User: Which surface of mouse mitochondrial acyl carrier protein does this nanobody cover?

Target: SDAPPLTLDGIKDRVLYVLKLYDKIDPEKLSVNSHFMKDLGLDSLDQVEIIMAMEDEFGFEIPDIDAEKLMCPQEIVDYIADKKDVYE

Starting nanobody: QVQLVETGGGLVQPGGSLRLSCTASGFTLSDYDNRWVRQAPGKGLEWLSGINASGRITTYADSVKGRFTISRDNAKNTLYLQMNSLQPDDTAVYFCAATVPISNLRRYRGAKLSYWGQGTQVTVSS

Predicted complex (target, then binder):
Amino acid sequence: SDAPPLTLDGIKDRVLYVLKLYDKIDPEKLSVNSHFMKDLGLDSLDQVEIIMAMEDEFGFEIPDIDAEKLMCPQEIVDYIADKKDVYE
Amino acid sequence: QVQLVETGGGLVQPGGSLRLSCTASGFTLSDYDNRWVRQAPGKGLEWLSGINASGRITTYADSVKGRFTISRDNAKNTLYLQMNSLQPDDTAVYFCAATVPISNLRRYRGAKLSYWGQGTQVTVSS
Repeated sequence: SDAPPLTLDGIKDRVLYVLKLYDKIDPEKLSVNSHFMKDLGLDSLDQVEIIMAMEDEFGFEIPDIDAEKLMCPQEIVDYIADKKDVYE
Repeated sequence: QVQLVETGGGLVQPGGSLRLSCTASGFTLSDYDNRWVRQAPGKGLEWLSGINASGRITTYADSVKGRFTISRDNAKNTLYLQMNSLQPDDTAVYFCAATVPISNLRRYRGAKLSYWGQGTQVTVSS
């Protein structure tokens, strides 16, 4: 592919972009470490919706066993970076 | 048939302005979250700005905040990007996209979740 590789900052920006448009998240409360349930007031069905949005954004599936552990934007960023072999 | 078509690109001098348009056919743009992205030659996609389905939330990448403004005219089924203070590193193909809102993903079976336009070229040079 001619596309340049993903970077950690690029993944973070895209994750936050997706979340900033989510009607259930107050964008003023959103940070990379904001816990979806404890800090943002979301429930487990909301977390599933977020994971589905990330799968669509990044073009790959996240198995349920992995997805259930991703509770803040930073954890999603780290997961995607690991699966895509992104180090910087 | 579902289609997004970008228009309004072209050649502009540094410091100039352009307004891009993205018109949807076959679906209602305001049922989706909408966004603008760009791709400079040999580069990956850069997300620039978004507006959610209801229109209550708009976002901007730091690189364009203050210079670019996203808006949508629901009566014309058209998304806009007003670009001011353009510089040579804004040169890219600009794409619009419409994506099923996160709150609707569980209910949206068997349909394409995102639609993309074909892009319009913006060139900023002397």

Reply: It covers a mostly helical face, with hydrophobic target residues such as Y17, L21, M52 and A53 alongside the acidic D23, E49, D56 and E57. Numbering is sequential along each chain, without an antibody scheme. All structures and outcomes here are computed rather than measured, so real binding may differ.

User: With the starting nanobody as the parent, what does I102→K do?

Reply: In CDR3, I102 rests against the target's V18, Y22, E49 and A53. Predicted binding is greatly reduced. The mutant cannot be placed reliably, possibly because a charge is costly to bury in this largely nonpolar patch.

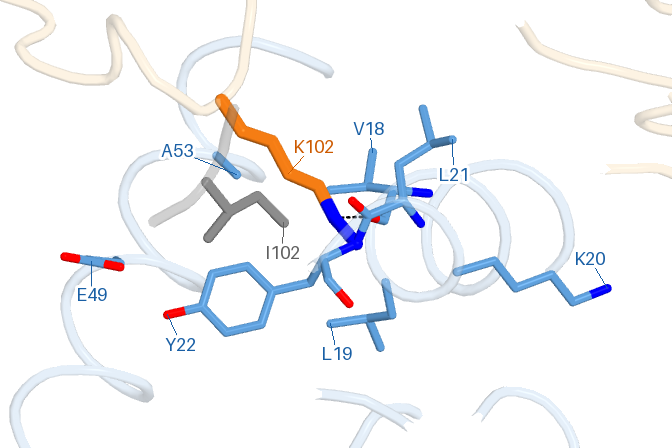
I102→K, with the old side chain gray, the new one orange and target residues V18, L19, K20, L21, Y22, E49 and A53 blue. Each close-up shows one of several predicted models, with close polar atoms joined by dashes; the description keeps to bonds found in a majority of the models.

User: And I102→R?

Reply: This replaces the same isoleucine and is also strongly disfavored by the calculation. Again no dependable binding mode emerges, suggesting that the target's nearby E49 cannot compensate for burying a long, charged side chain. The parent keeps I102.

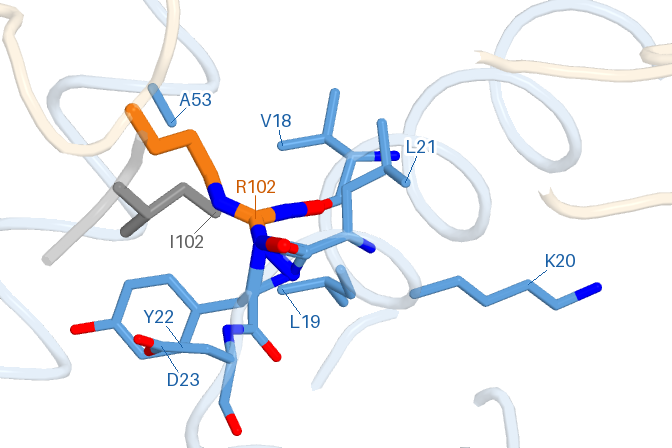
I102→R with target residues V18 through D23 and A53.

User: What about I57→L/S103→G?

Reply: I57 in CDR2 only grazes the target from K20 to D23, and S103 in CDR3 lightly brushes its Y22 and E49. Predicted affinity is much higher, and this mutant becomes the parent.

L57 settles against target L21, while the backbones of binder G103, N104 and L105 hydrogen-bond to target E49. Binder N52 gains a bond to the L21 backbone, and binder R106 no longer sits near the target's like-charged K24. Glycine may let the loop fit around E49, though the two substitutions share the credit.

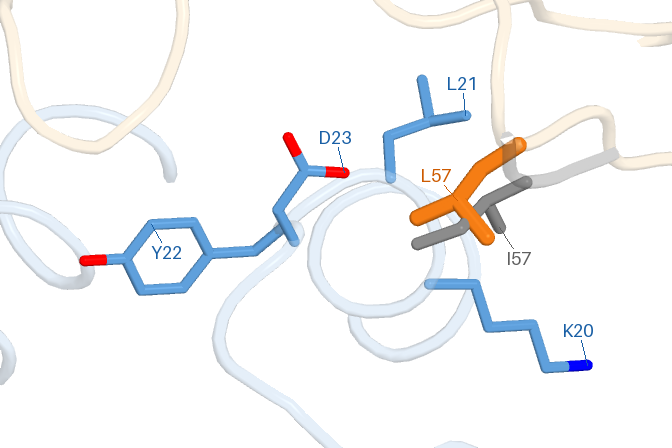
I57→L with target residues K20, L21, Y22 and D23.

User: How does L105→A fare?

Reply: This CDR3 leucine lies against the target's E49, M52 and A53. Shortening it is predicted to weaken binding severely, so L105 stays. Alanine keeps the backbone bond to E49 but packs only against M52, and E49 loses its bond to binder N104 and its salt bridge with binder R106. Leucine's bulk probably both covers the helix and steadies the loop.

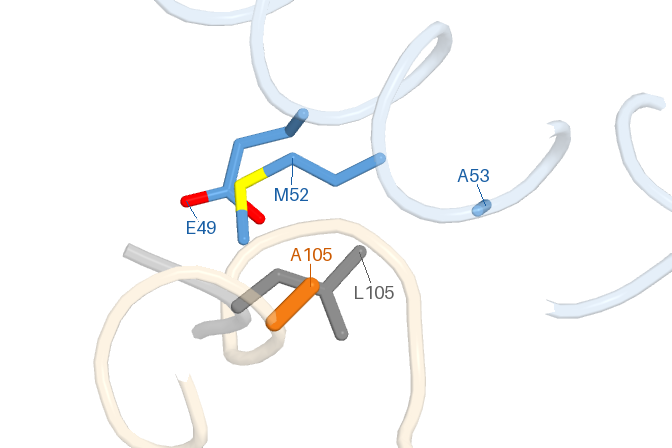
L105→A with target residues E49, M52 and A53.

User: What happens with T59→Y?

Reply: T59 in CDR2 contacts the target's K20. Predicted binding is improved, and Y59 joins the parent. Tyrosine spans target Y17, K20 and L21, while the binder's framework W47 gains contact with target R14. The broad ring likely covers helix surface that threonine cannot reach.

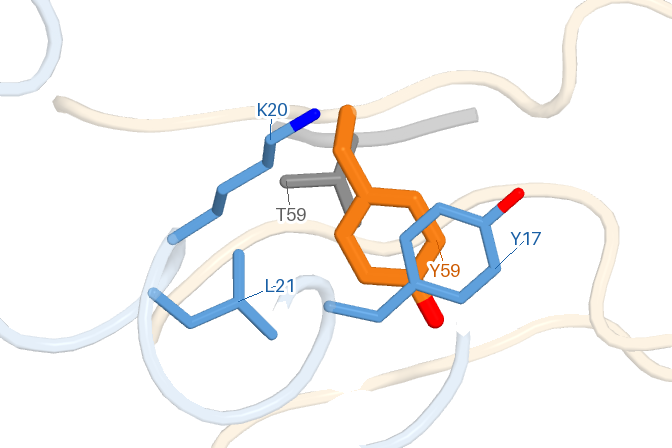
T59→Y with target residues Y17, K20 and L21.

User: What does R106→H do?

Reply: R106 in CDR3 leans on target E49 and M52, with its backbone bonded to E49. Predicted binding is essentially unchanged, and the parent keeps arginine. Histidine retains the backbone bond and trades the packing for a side-chain hydrogen bond to E49, apparently an even exchange.

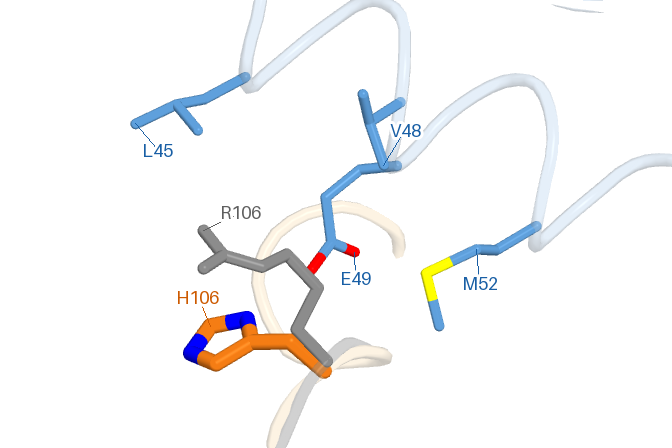
R106→H with target residues L45, V48, E49 and M52.

User: And T99→E/S114→A?

Reply: Both sit in CDR3 by the target's D56, which T99 skims and S114 hydrogen-bonds to. The calculation strongly disfavors the pair, and neither is kept. E99 brings negative charge close to target D56 and E57, and alanine cannot make serine's bond. Repulsion and the lost bond are both plausible causes, but this mutant cannot separate them.

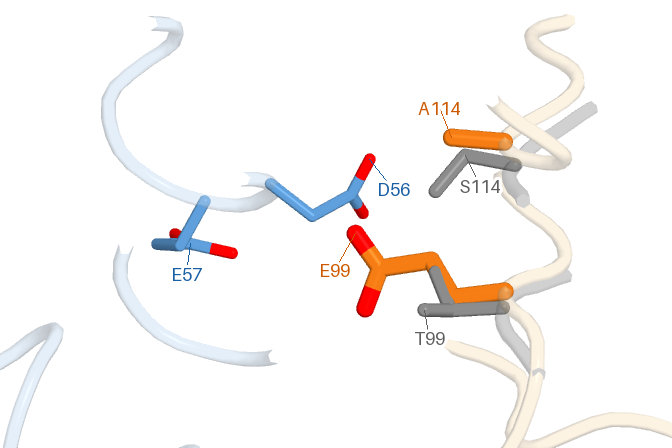
T99→E/S114→A with target residues D56 and E57.

User: What about G103→H?

Reply: The G103 backbone bonds to target E49. With histidine, predicted affinity is lower, so glycine stays. H103 makes only glancing contact with target Y22 and E49, and the backbone bonds from binder positions 103 through 105 disappear. A side chain here seems to disturb the loop shape that holds E49.

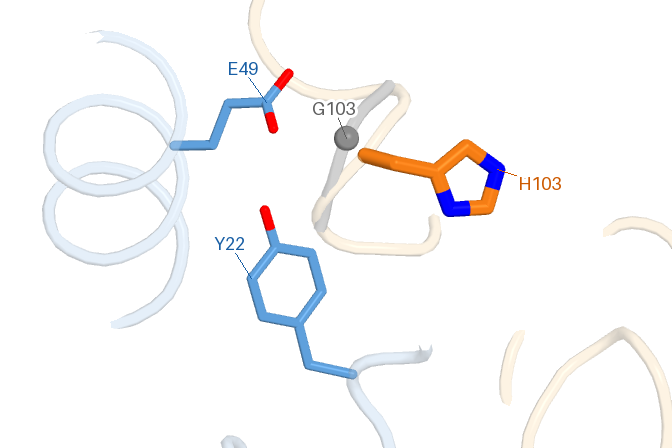
G103→H with target residues Y22 and E49.

User: How does S114→N compare with the parent?

Reply: S114 supplies a hydrogen bond to target D56. Predicted affinity is about the same, and serine remains. Asparagine also bonds to D56, so either polar side chain appears able to serve.

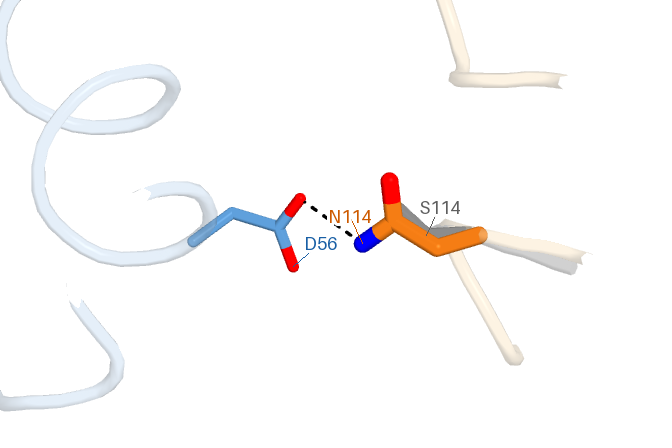
S114→N with target residue D56.

User: What comes of N104→L?

Reply: N104 in CDR3 engages target E49 through its backbone. Leucine is slightly favored by the calculation and is carried into the parent. The backbone bond persists and no new contact appears, so the contacts do not explain this small gain.

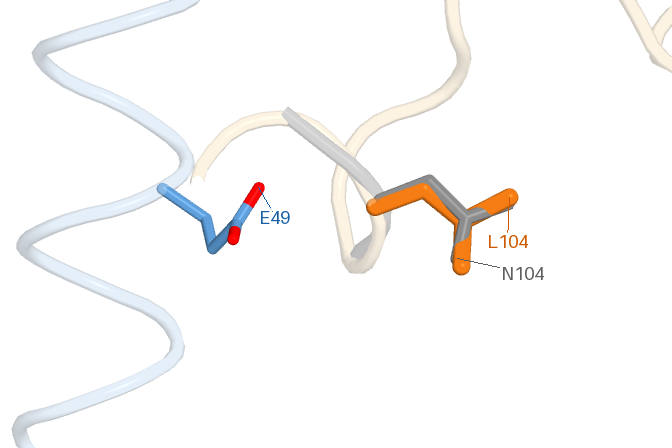
N104→L with target residue E49.

User: And L57→V/G103→S?

Reply: In the current parent, L57 touches target L21 and P27, and the G103 backbone bonds to target E49. Predicted binding is sharply reduced, leaving the parent as it is. Valine scarcely reaches target K20, while serine rests on target Y22 without the E49 bond. Binder N52 also loses its bond to the L21 backbone. Shorter reach in CDR2, an altered CDR3 shape or both could be responsible.

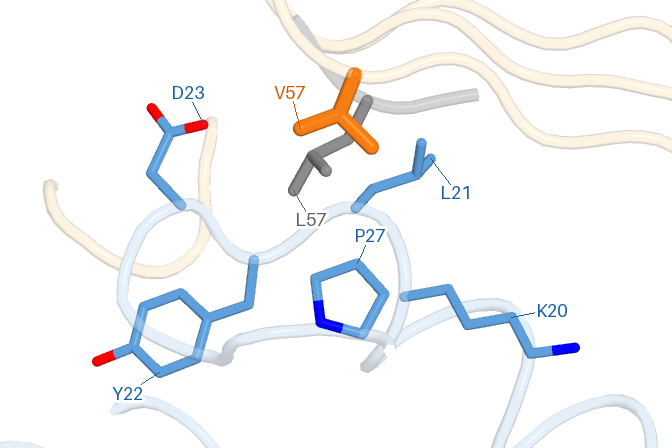
L57→V with target residues K20, L21, Y22, D23 and P27.

User: What does G103→L do?

Reply: This replaces only the glycine whose backbone bonds to target E49. Predicted affinity is far lower, and G103 is retained. Leucine contacts target Y22 and K24 but gives up that bond, and binder R106 ends up near the positive K24. As with histidine, the side chain probably interferes with the loop's fit around E49.

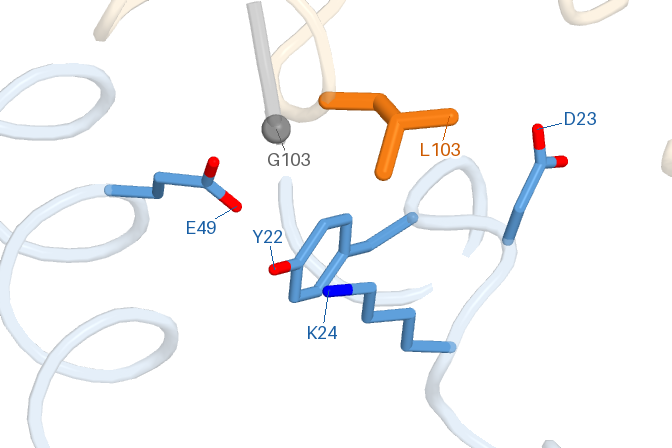
G103→L with target residues Y22, D23, K24 and E49.

User: What about R56→K?

Reply: R56 in CDR2 forms a salt bridge with target D23 and a hydrogen bond to its backbone. The calculation shows no clear preference, so arginine stays. Lysine has no lasting target contact, and binder S54 loses its bond to D23, while binder R106 gains packing against target L45 and E49. Either the salt bridge contributes little or those gains offset its loss.

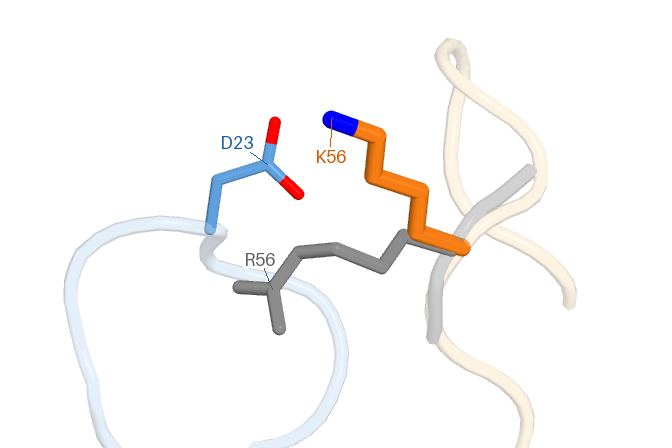
R56→K with target residue D23.

User: How does N52→H/T58→M fare?

Reply: In CDR2, N52 nestles against target L21 and hydrogen-bonds to its backbone and to target D23, whereas T58 hardly meets L21. Together the substitutions are predicted to weaken binding greatly, and both are dropped. H52 touches D23 without those bonds, and M58 makes no consistent contact. Losing asparagine's bonds is a likely cause, although an effect of methionine cannot be excluded.

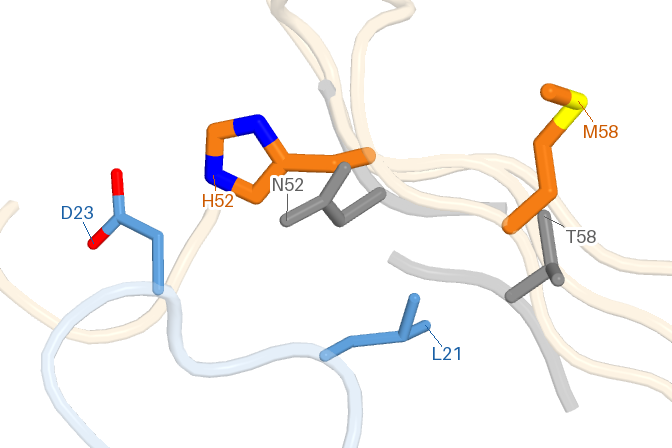
N52→H/T58→M with target residues L21 and D23.

User: And D33→Y/S114→N?

Reply: D33 in CDR1 lies against target L21, and S114 bonds to target D56. This mutant is heavily disfavored by the calculation and does not replace the parent. Its placement is too uncertain to read contacts from. Since S114→N alone is about neutral in an earlier parent, suspicion falls on tyrosine, which may be too bulky beside L21.

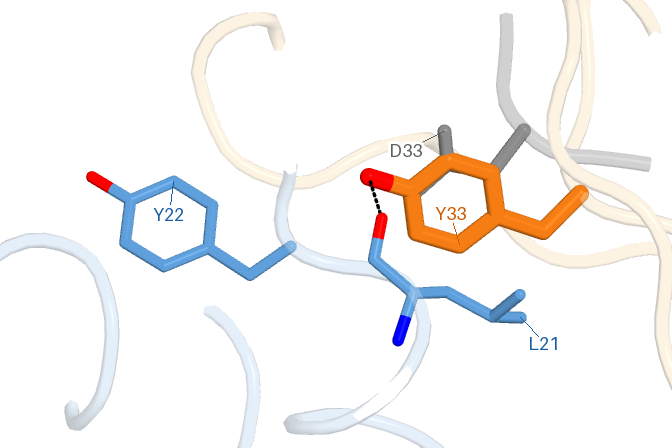
D33→Y with target residues L21 and Y22.

User: Which design is best overall?

Reply: The nanobody carrying I57→L/T59→Y/S103→G/N104→L, which has a confidently modelled interface and much higher predicted affinity than the start.

Its sequence is: QVQLVETGGGLVQPGGSLRLSCTASGFTLSDYDNRWVRQAPGKGLEWLSGINASGRLTYYADSVKGRFTISRDNAKNTLYLQMNSLQPDDTAVYFCAATVPIGLLRRYRGAKLSYWGQGTQVTVSS

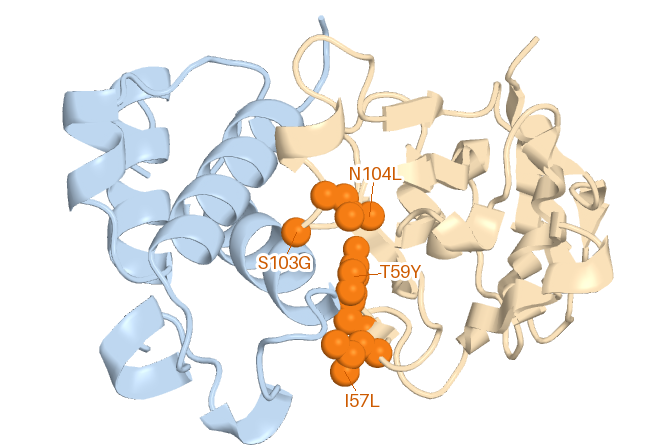
The whole final complex, with the target pale blue, the binder pale orange and side chains that differ from the start as orange spheres.

User: What does this target want from a binder?

Reply: The predictions favor a CDR3 that presents its backbone, from positions 103 through 106, to target E49. Glycine suits binder position 103 best among the residues tried, with sizeable hydrophobic side chains nearby: I102 against target Y22, I50 and A53, and L105 against target M52 and A53. Leucine at 104 is only a slight preference.

Around target Y17, K20 and L21, they favor an aromatic ring at binder position 59. Leucine at 57 and a hydrogen-bonding asparagine at 52 also look useful, though that evidence comes from paired substitutions. There is more latitude at binder positions 56, 106 and 114, which accept lysine, histidine and asparagine respectively with little change in predicted binding.

The predictions argue against positive charge at binder position 102, a large side chain at 103 and trimming 105 to alanine. Less certainly, they discourage bulk at 33, adding an acid near target D56 and E57, and giving up the hydrogen bond to D56.